The surface that the nanobody covered on its target, a DUF262 domain-containing protein, was built from helices and a loop, with hydrophobic side chains flanked by charged ones. Nothing here was measured: the structures were computed, and every outcome was inferred from them.

Target sequence: MKEKAYCLDGYQRLAVAVVKQAVTDYEIALKKLKRNRKDIWASQMRNDCERFFEDEISMYTDIDGKAIMSAIKKRVGW

Starting nanobody: QVQLQESGGGLVQPGGSLRLSCAASGTTLSDVWVGWYRQAPGKERELVASIFFDGLIFYAESVEGRFTISRDNVKNTLYLQMNSLKPEDTAMYYCRDQDTGSWGQGTQVTVSS

Residues are numbered sequentially along each chain, not by an antibody scheme. At the start, the binder's Trp33, Leu47, Phe52, Leu56 and Phe58 lay across a patch that included the target's Val19, Val23, Ile63, Ala67 and Ile72. Around it, the target's Lys20, Glu27, Asp62 and Arg75 supplied charges. Each mutant was made from the best design so far, called the working design, and compared with it.

## Mutant 1: Phe58Asn

The predicted effect of Phe58Asn, in CDR2, was neutral. Phenylalanine had rested against the target's Ile63 and Ala67, which the smaller, polar asparagine only grazed. Meanwhile, the binder's Trp33 gained contact with the target's Ile68, possibly offsetting the loss. The starting sequence remained the working design.

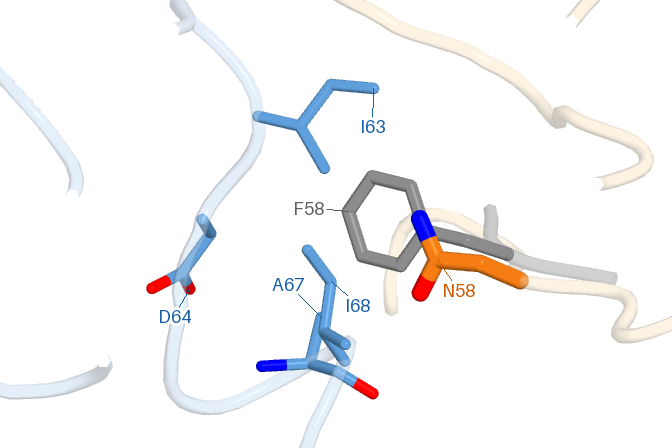
Phe58Asn near the target's Ile63, Asp64, Ala67 and Ile68, with the old side chain gray, the new one orange and target residues blue. Here and below, any dashes link polar atoms that lie close in one sampled model; the text follows the consensus of the predictions, so the two can differ.

## Mutant 2: Phe58Val

Phe58Val had a positive predicted effect. Valine kept the contact with the target's Ala67 and exchanged Ile63 for Ile68. A compact, branched hydrophobic group probably fitted against this helix better than a broad ring did. This mutant became the working design.

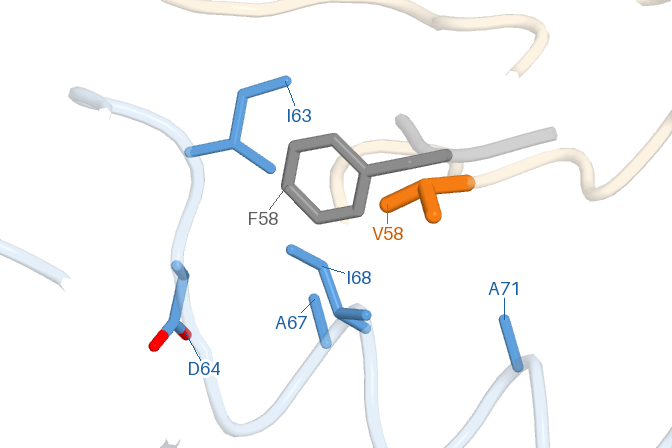
Phe58Val beside the target's Ile63, Ala67, Ile68 and Ala71.

## Mutant 3: Ser50Tyr

For Ser50Tyr, in CDR2, the predicted effect was negative. Serine had hardly reached the target's Ile63, whereas tyrosine packed against it. The added contact does not explain the decline, although a large ring may have crowded its neighbors. Serine was retained.

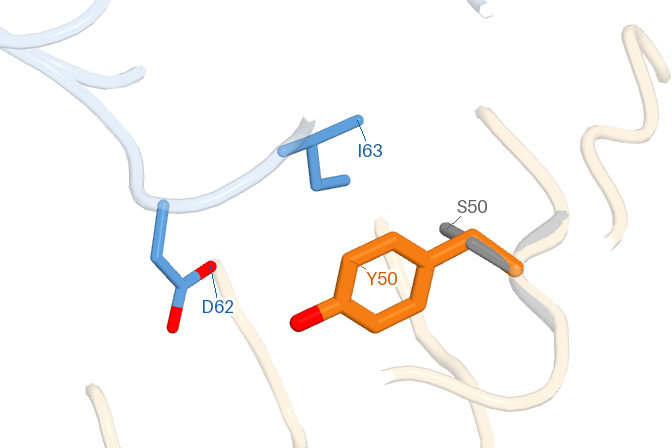
Ser50Tyr with the target's Asp62 and Ile63.

## Mutant 4: Arg96His

Arg96His, in CDR3, was predicted to make little difference. Arginine only brushed the target's Asp62 in this design, and histidine found no stable partner on the target. With so faint a contact, there was apparently little to lose. The edit was not kept.

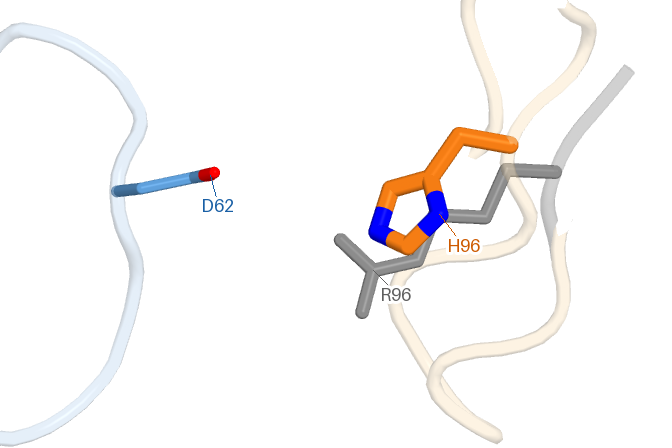
Arg96His and the target's Asp62.

## Mutant 5: Val58Ala

A strongly negative predicted effect followed Val58Ala. Alanine still met the target's Ala67 but no longer reached Ile68. Elsewhere, the binder's Asp54 lost its backbone hydrogen bond to the target's Arg75, and new packing between the binder's Gln98 and the target's Ile63 did not compensate. A lone methyl group seemed too small to seat this part of CDR2, and valine stayed.

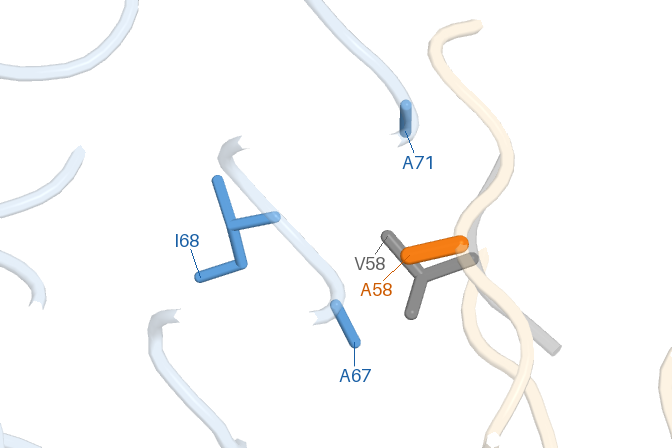
Val58Ala facing the target's Ala67, Ile68 and Ala71.

## Mutant 6: Asp54Glu

Asp54Glu, in CDR2, came out about neutral in the prediction. Aspartate had formed a salt bridge and a backbone hydrogen bond with the target's Arg75, but it also sat close to the like charge of the target's Glu27. The longer glutamate kept only the hydrogen bond. Relief from repulsion may have balanced the lost attraction, and the working design was unchanged.

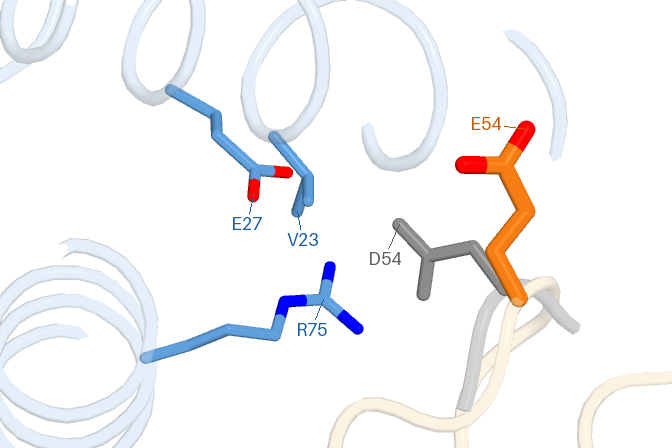
Asp54Glu among the target's Val23, Glu27 and Arg75.

## Mutant 7: Trp33Leu

With Trp33Leu, in CDR1, the predicted effect was positive. Tryptophan had lain against the target's Val19, Thr61 and Ile63. Leucine held on to Ile63 and met Val16 in place of the others, while the binder's Ser50 now packed against Ile63 too. The smaller aliphatic side chain plausibly let the surfaces settle closer together. The edit was carried forward.

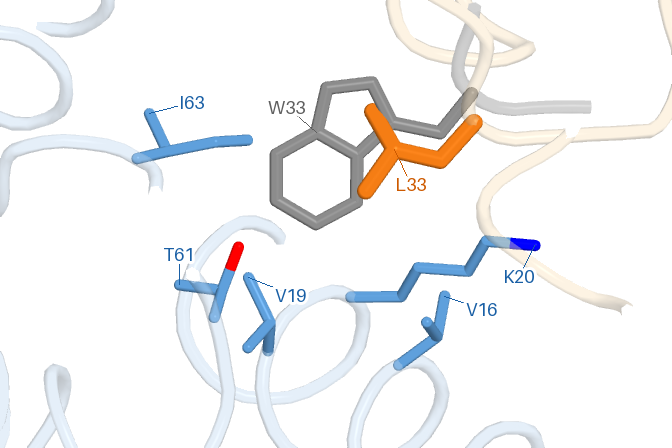
Trp33Leu with the target's Val16, Val19, Thr61 and Ile63.

## Mutant 8: Asp54Asn

Asp54Asn gave a positive predicted effect. Asparagine preserved the backbone hydrogen bond to the target's Arg75, while both the salt bridge and the repulsion with the target's Glu27 disappeared. Glutamate had shown the same contact pattern without a gain, so the advantage may have come from removing the charge altogether while keeping aspartate's size. Asn54 joined the working design.

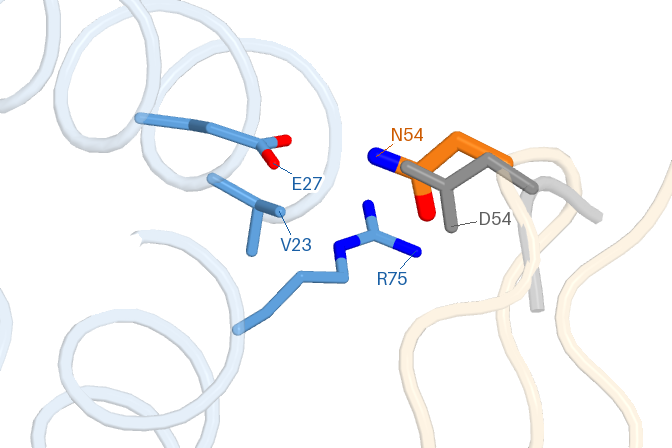
Asp54Asn near the target's Val23, Glu27 and Arg75.

## Mutant 9: Val32Asn

The predicted effect of Val32Asn, in CDR1, was negligible. Both side chains made only glancing contact with the target's Lys20. In the binder's CDR3, Gln98 traded its backbone hydrogen bond to the target's Gln12 for a hydrogen bond to Thr61, and Asp99 came against the target's Val16. These shifts brought no net benefit, so valine remained.

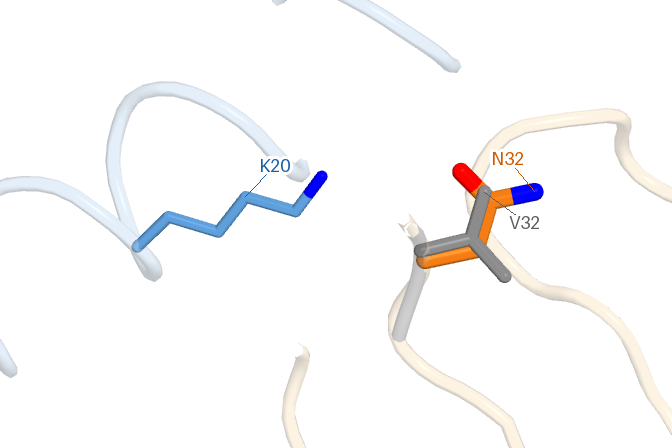
Val32Asn beside the target's Lys20.

## Mutant 10: Val32Asp

Val32Asp was neutral in its predicted effect. Aspartate could in principle pair with the target's Lys20, but it merely skimmed that residue, as valine had. The binder's Phe52, Gln98 and Asp99 picked up contacts with the target's Ile68, Thr61 and Val16, respectively. Position 32 appeared too peripheral for its chemistry to matter much, and the edit was dropped.

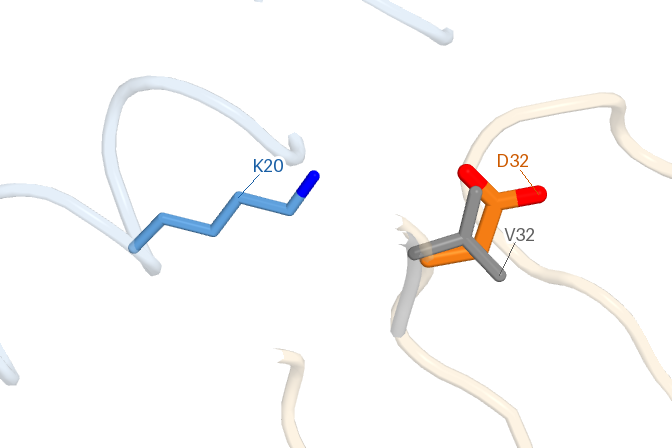
Val32Asp beside the target's Lys20.

## Mutant 11: Asn54Tyr

For Asn54Tyr, the predicted effect was sharply negative. Asparagine had made the backbone hydrogen bond to the target's Arg75, but with tyrosine the complex could not be modelled reliably, so no new contacts could be read. The ring may simply have been too bulky for the site. Asparagine was kept.

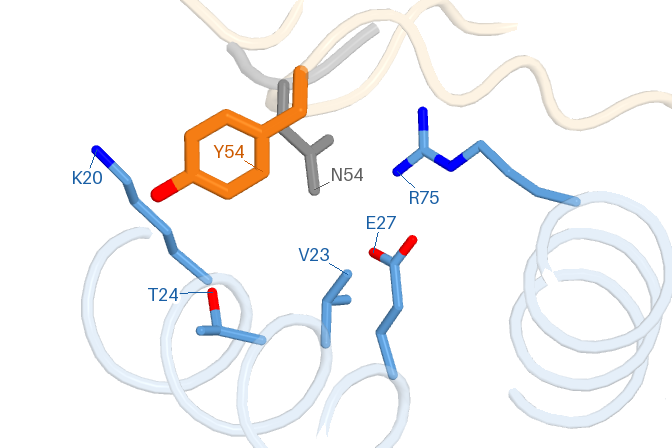
Asn54Tyr with the target's Lys20, Val23, Glu27 and Arg75.

## Mutant 12: Arg96Lys

Arg96Lys produced a negative predicted effect. By this stage, arginine formed a salt bridge with the target's Asp62. Lysine carried the same charge but made no lasting target contact, although the binder's Gln98 gained a hydrogen bond to the target's Thr61. Arginine's longer reach and broad charged tip probably mattered, and it stayed. The neutral histidine result had come before this bridge formed, a reminder that a position's value can change with its surroundings.

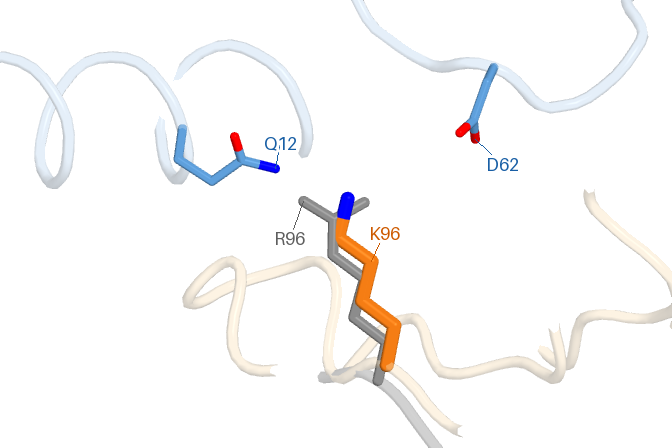
Arg96Lys near the target's Gln12 and Asp62.

## Mutant 13: Leu33Phe

The prediction for Leu33Phe showed a large negative effect. Phenylalanine kept the target's Ile63 but shifted from Val16 to Val19, which tryptophan had also touched. The binder's Phe52 moved off Val19 and gained the target's Ile68. The binder's Val58 also lost Ile63, and its Asp31 lost a backbone hydrogen bond to the target's Lys20. An aromatic ring here seemed to displace its neighbors, so leucine was retained.

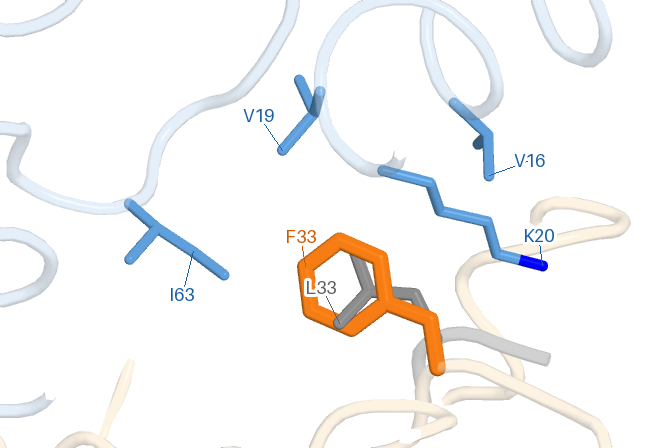
Leu33Phe among the target's Val16, Val19, Lys20 and Ile63.

## Mutant 14: Asp31Pro

Asp31Pro, in CDR1, was negative in its predicted effect. The backbone hydrogen bond to the target's Lys20 vanished, and proline made no persistent contact. The salt bridges from the binder's Arg96 and Asp99 to the target's Asp62 and Lys20 also broke. New contacts, including a bridge from Asp99 to the target's Arg13, did not make up for them. Proline's rigid backbone may have reshaped the loop and shifted the binder, and the edit was discarded.

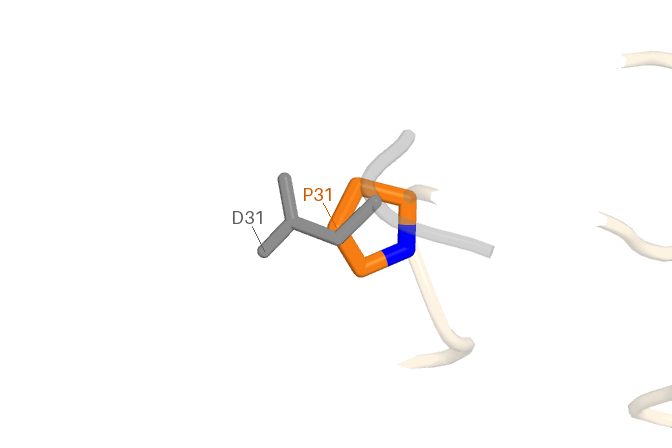
Asp31Pro, with no target residue close enough to be drawn.

## Mutant 15: Asp99Glu

A negative predicted effect came with Asp99Glu, in CDR3. Glutamate kept both the backbone-to-backbone hydrogen bond with the target's Arg13 and the salt bridge with Lys20, and it added packing against Val16. The contacts therefore do not account for the result, though a longer, more flexible side chain can cost more to hold in place. Aspartate remained.

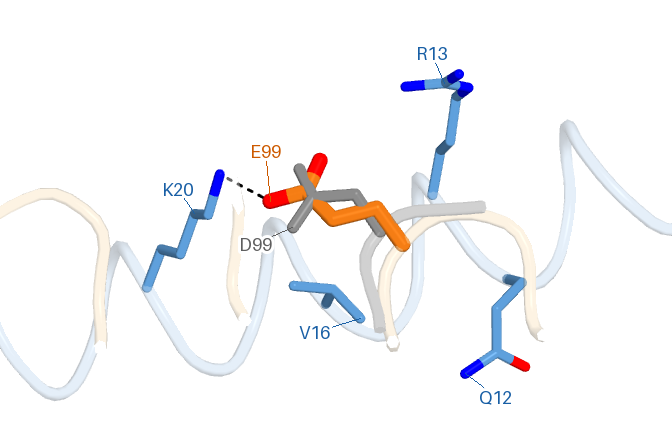
Asp99Glu with the target's Gln12, Arg13, Val16 and Lys20.

## Mutant 16: Phe52Val

Phe52Val, in CDR2, had a markedly negative predicted effect. Phenylalanine had spanned the target's Val19, Val23 and Ile63, whereas valine reached only Ile68. The binder's Gln98 also left the target's Gln12 for Thr61 and Val16. The same swap had helped at position 58, but here the ring was probably needed to fill the middle of the hydrophobic patch. Phe52 stayed.

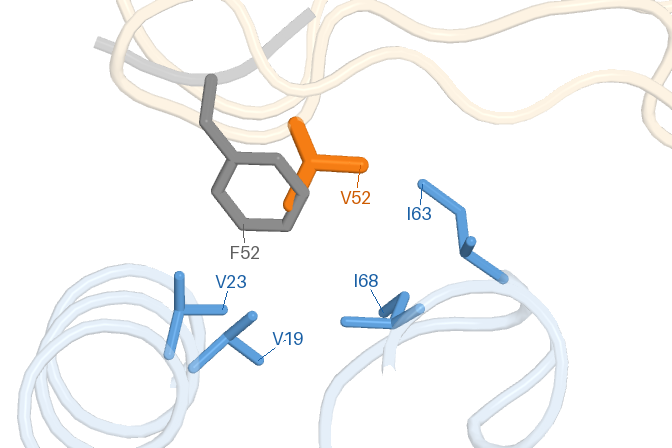
Phe52Val facing the target's Val19, Val23, Ile63 and Ile68.

## Mutant 17: Val58Asn

The predicted effect of Val58Asn was strongly negative. Valine by now nestled against the target's Ile63, Ala67 and Ile68, while asparagine only brushed these and Ala71. Asparagine had matched phenylalanine in the starting design, perhaps because neither suited the site. Against a well-fitted valine, the polar amide apparently made a poor substitute, and it was not adopted.

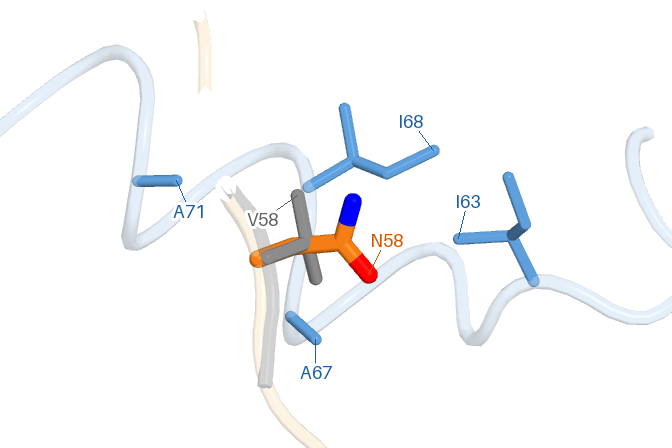
Val58Asn beside the target's Ile63, Ala67, Ile68 and Ala71.

## Mutant 18: Phe53Asp

For Phe53Asp, in CDR2, the predicted effect was positive. Aspartate packed against the target's Lys20, as phenylalanine had. The binder's Phe52 now reached Lys20 as well, and its Asp99 met the target's Val16. A small acidic group beside the lysine may have offered charge complementarity and room for closer packing, although no salt bridge appeared at position 53. The edit was kept.

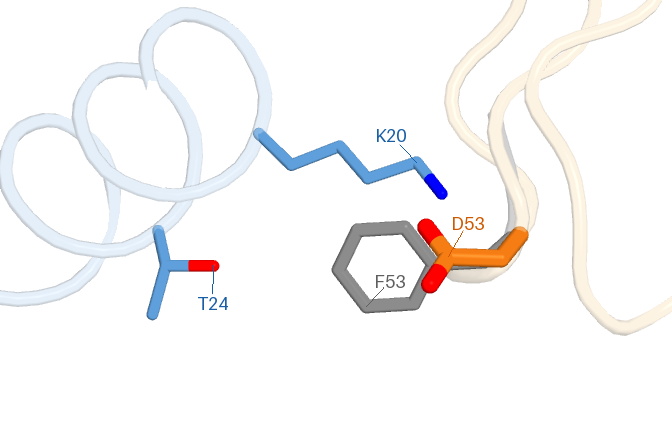
Phe53Asp near the target's Lys20 and Thr24.

## The final design

The best design overall carried Trp33Leu/Phe53Asp/Asp54Asn/Phe58Val. Its predicted binding was far better than that of the starting nanobody, and its interface was modelled with confidence.

Final nanobody: QVQLQESGGGLVQPGGSLRLSCAASGTTLSDVLVGWYRQAPGKERELVASIFDNGLIVYAESVEGRFTISRDNVKNTLYLQMNSLKPEDTAMYYCRDQDTGSWGQGTQVTVSS

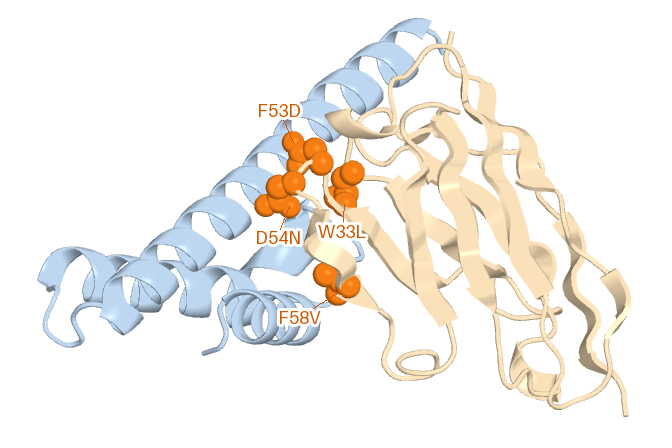
The whole final complex, with the target pale blue, the binder pale orange and the side chains that differ from the start as orange spheres.

## What this target wanted

The predictions favored hydrophobic side chains sized to each part of the patch. The binder needed a large ring at position 52, over the target's Val19, Val23 and Ile63. It did best with leucine at 33, against Val16 and Ile63, and valine at 58, against Ile63, Ala67 and Ile68. The binder's Tyr37, Leu47 and Leu56 also contributed contacts but were never varied.

Around the rim, the predictions favored a small, neutral asparagine at 54, between the target's Glu27 and Arg75, and aspartate at 53, beside Lys20. They also supported keeping the binder's Arg96 for the target's Asp62, and its Asp31 and Asp99 for Lys20. Position 32 tolerated both edits tried.

The choices to avoid, by these predictions, were aromatic rings at 33, 50 and 54, valine at 52, proline at 31, and a tiny, polar or bulky side chain at 58. Even swaps that preserved charge at 96 and 99 were unfavorable, suggesting that length and shape mattered along with charge.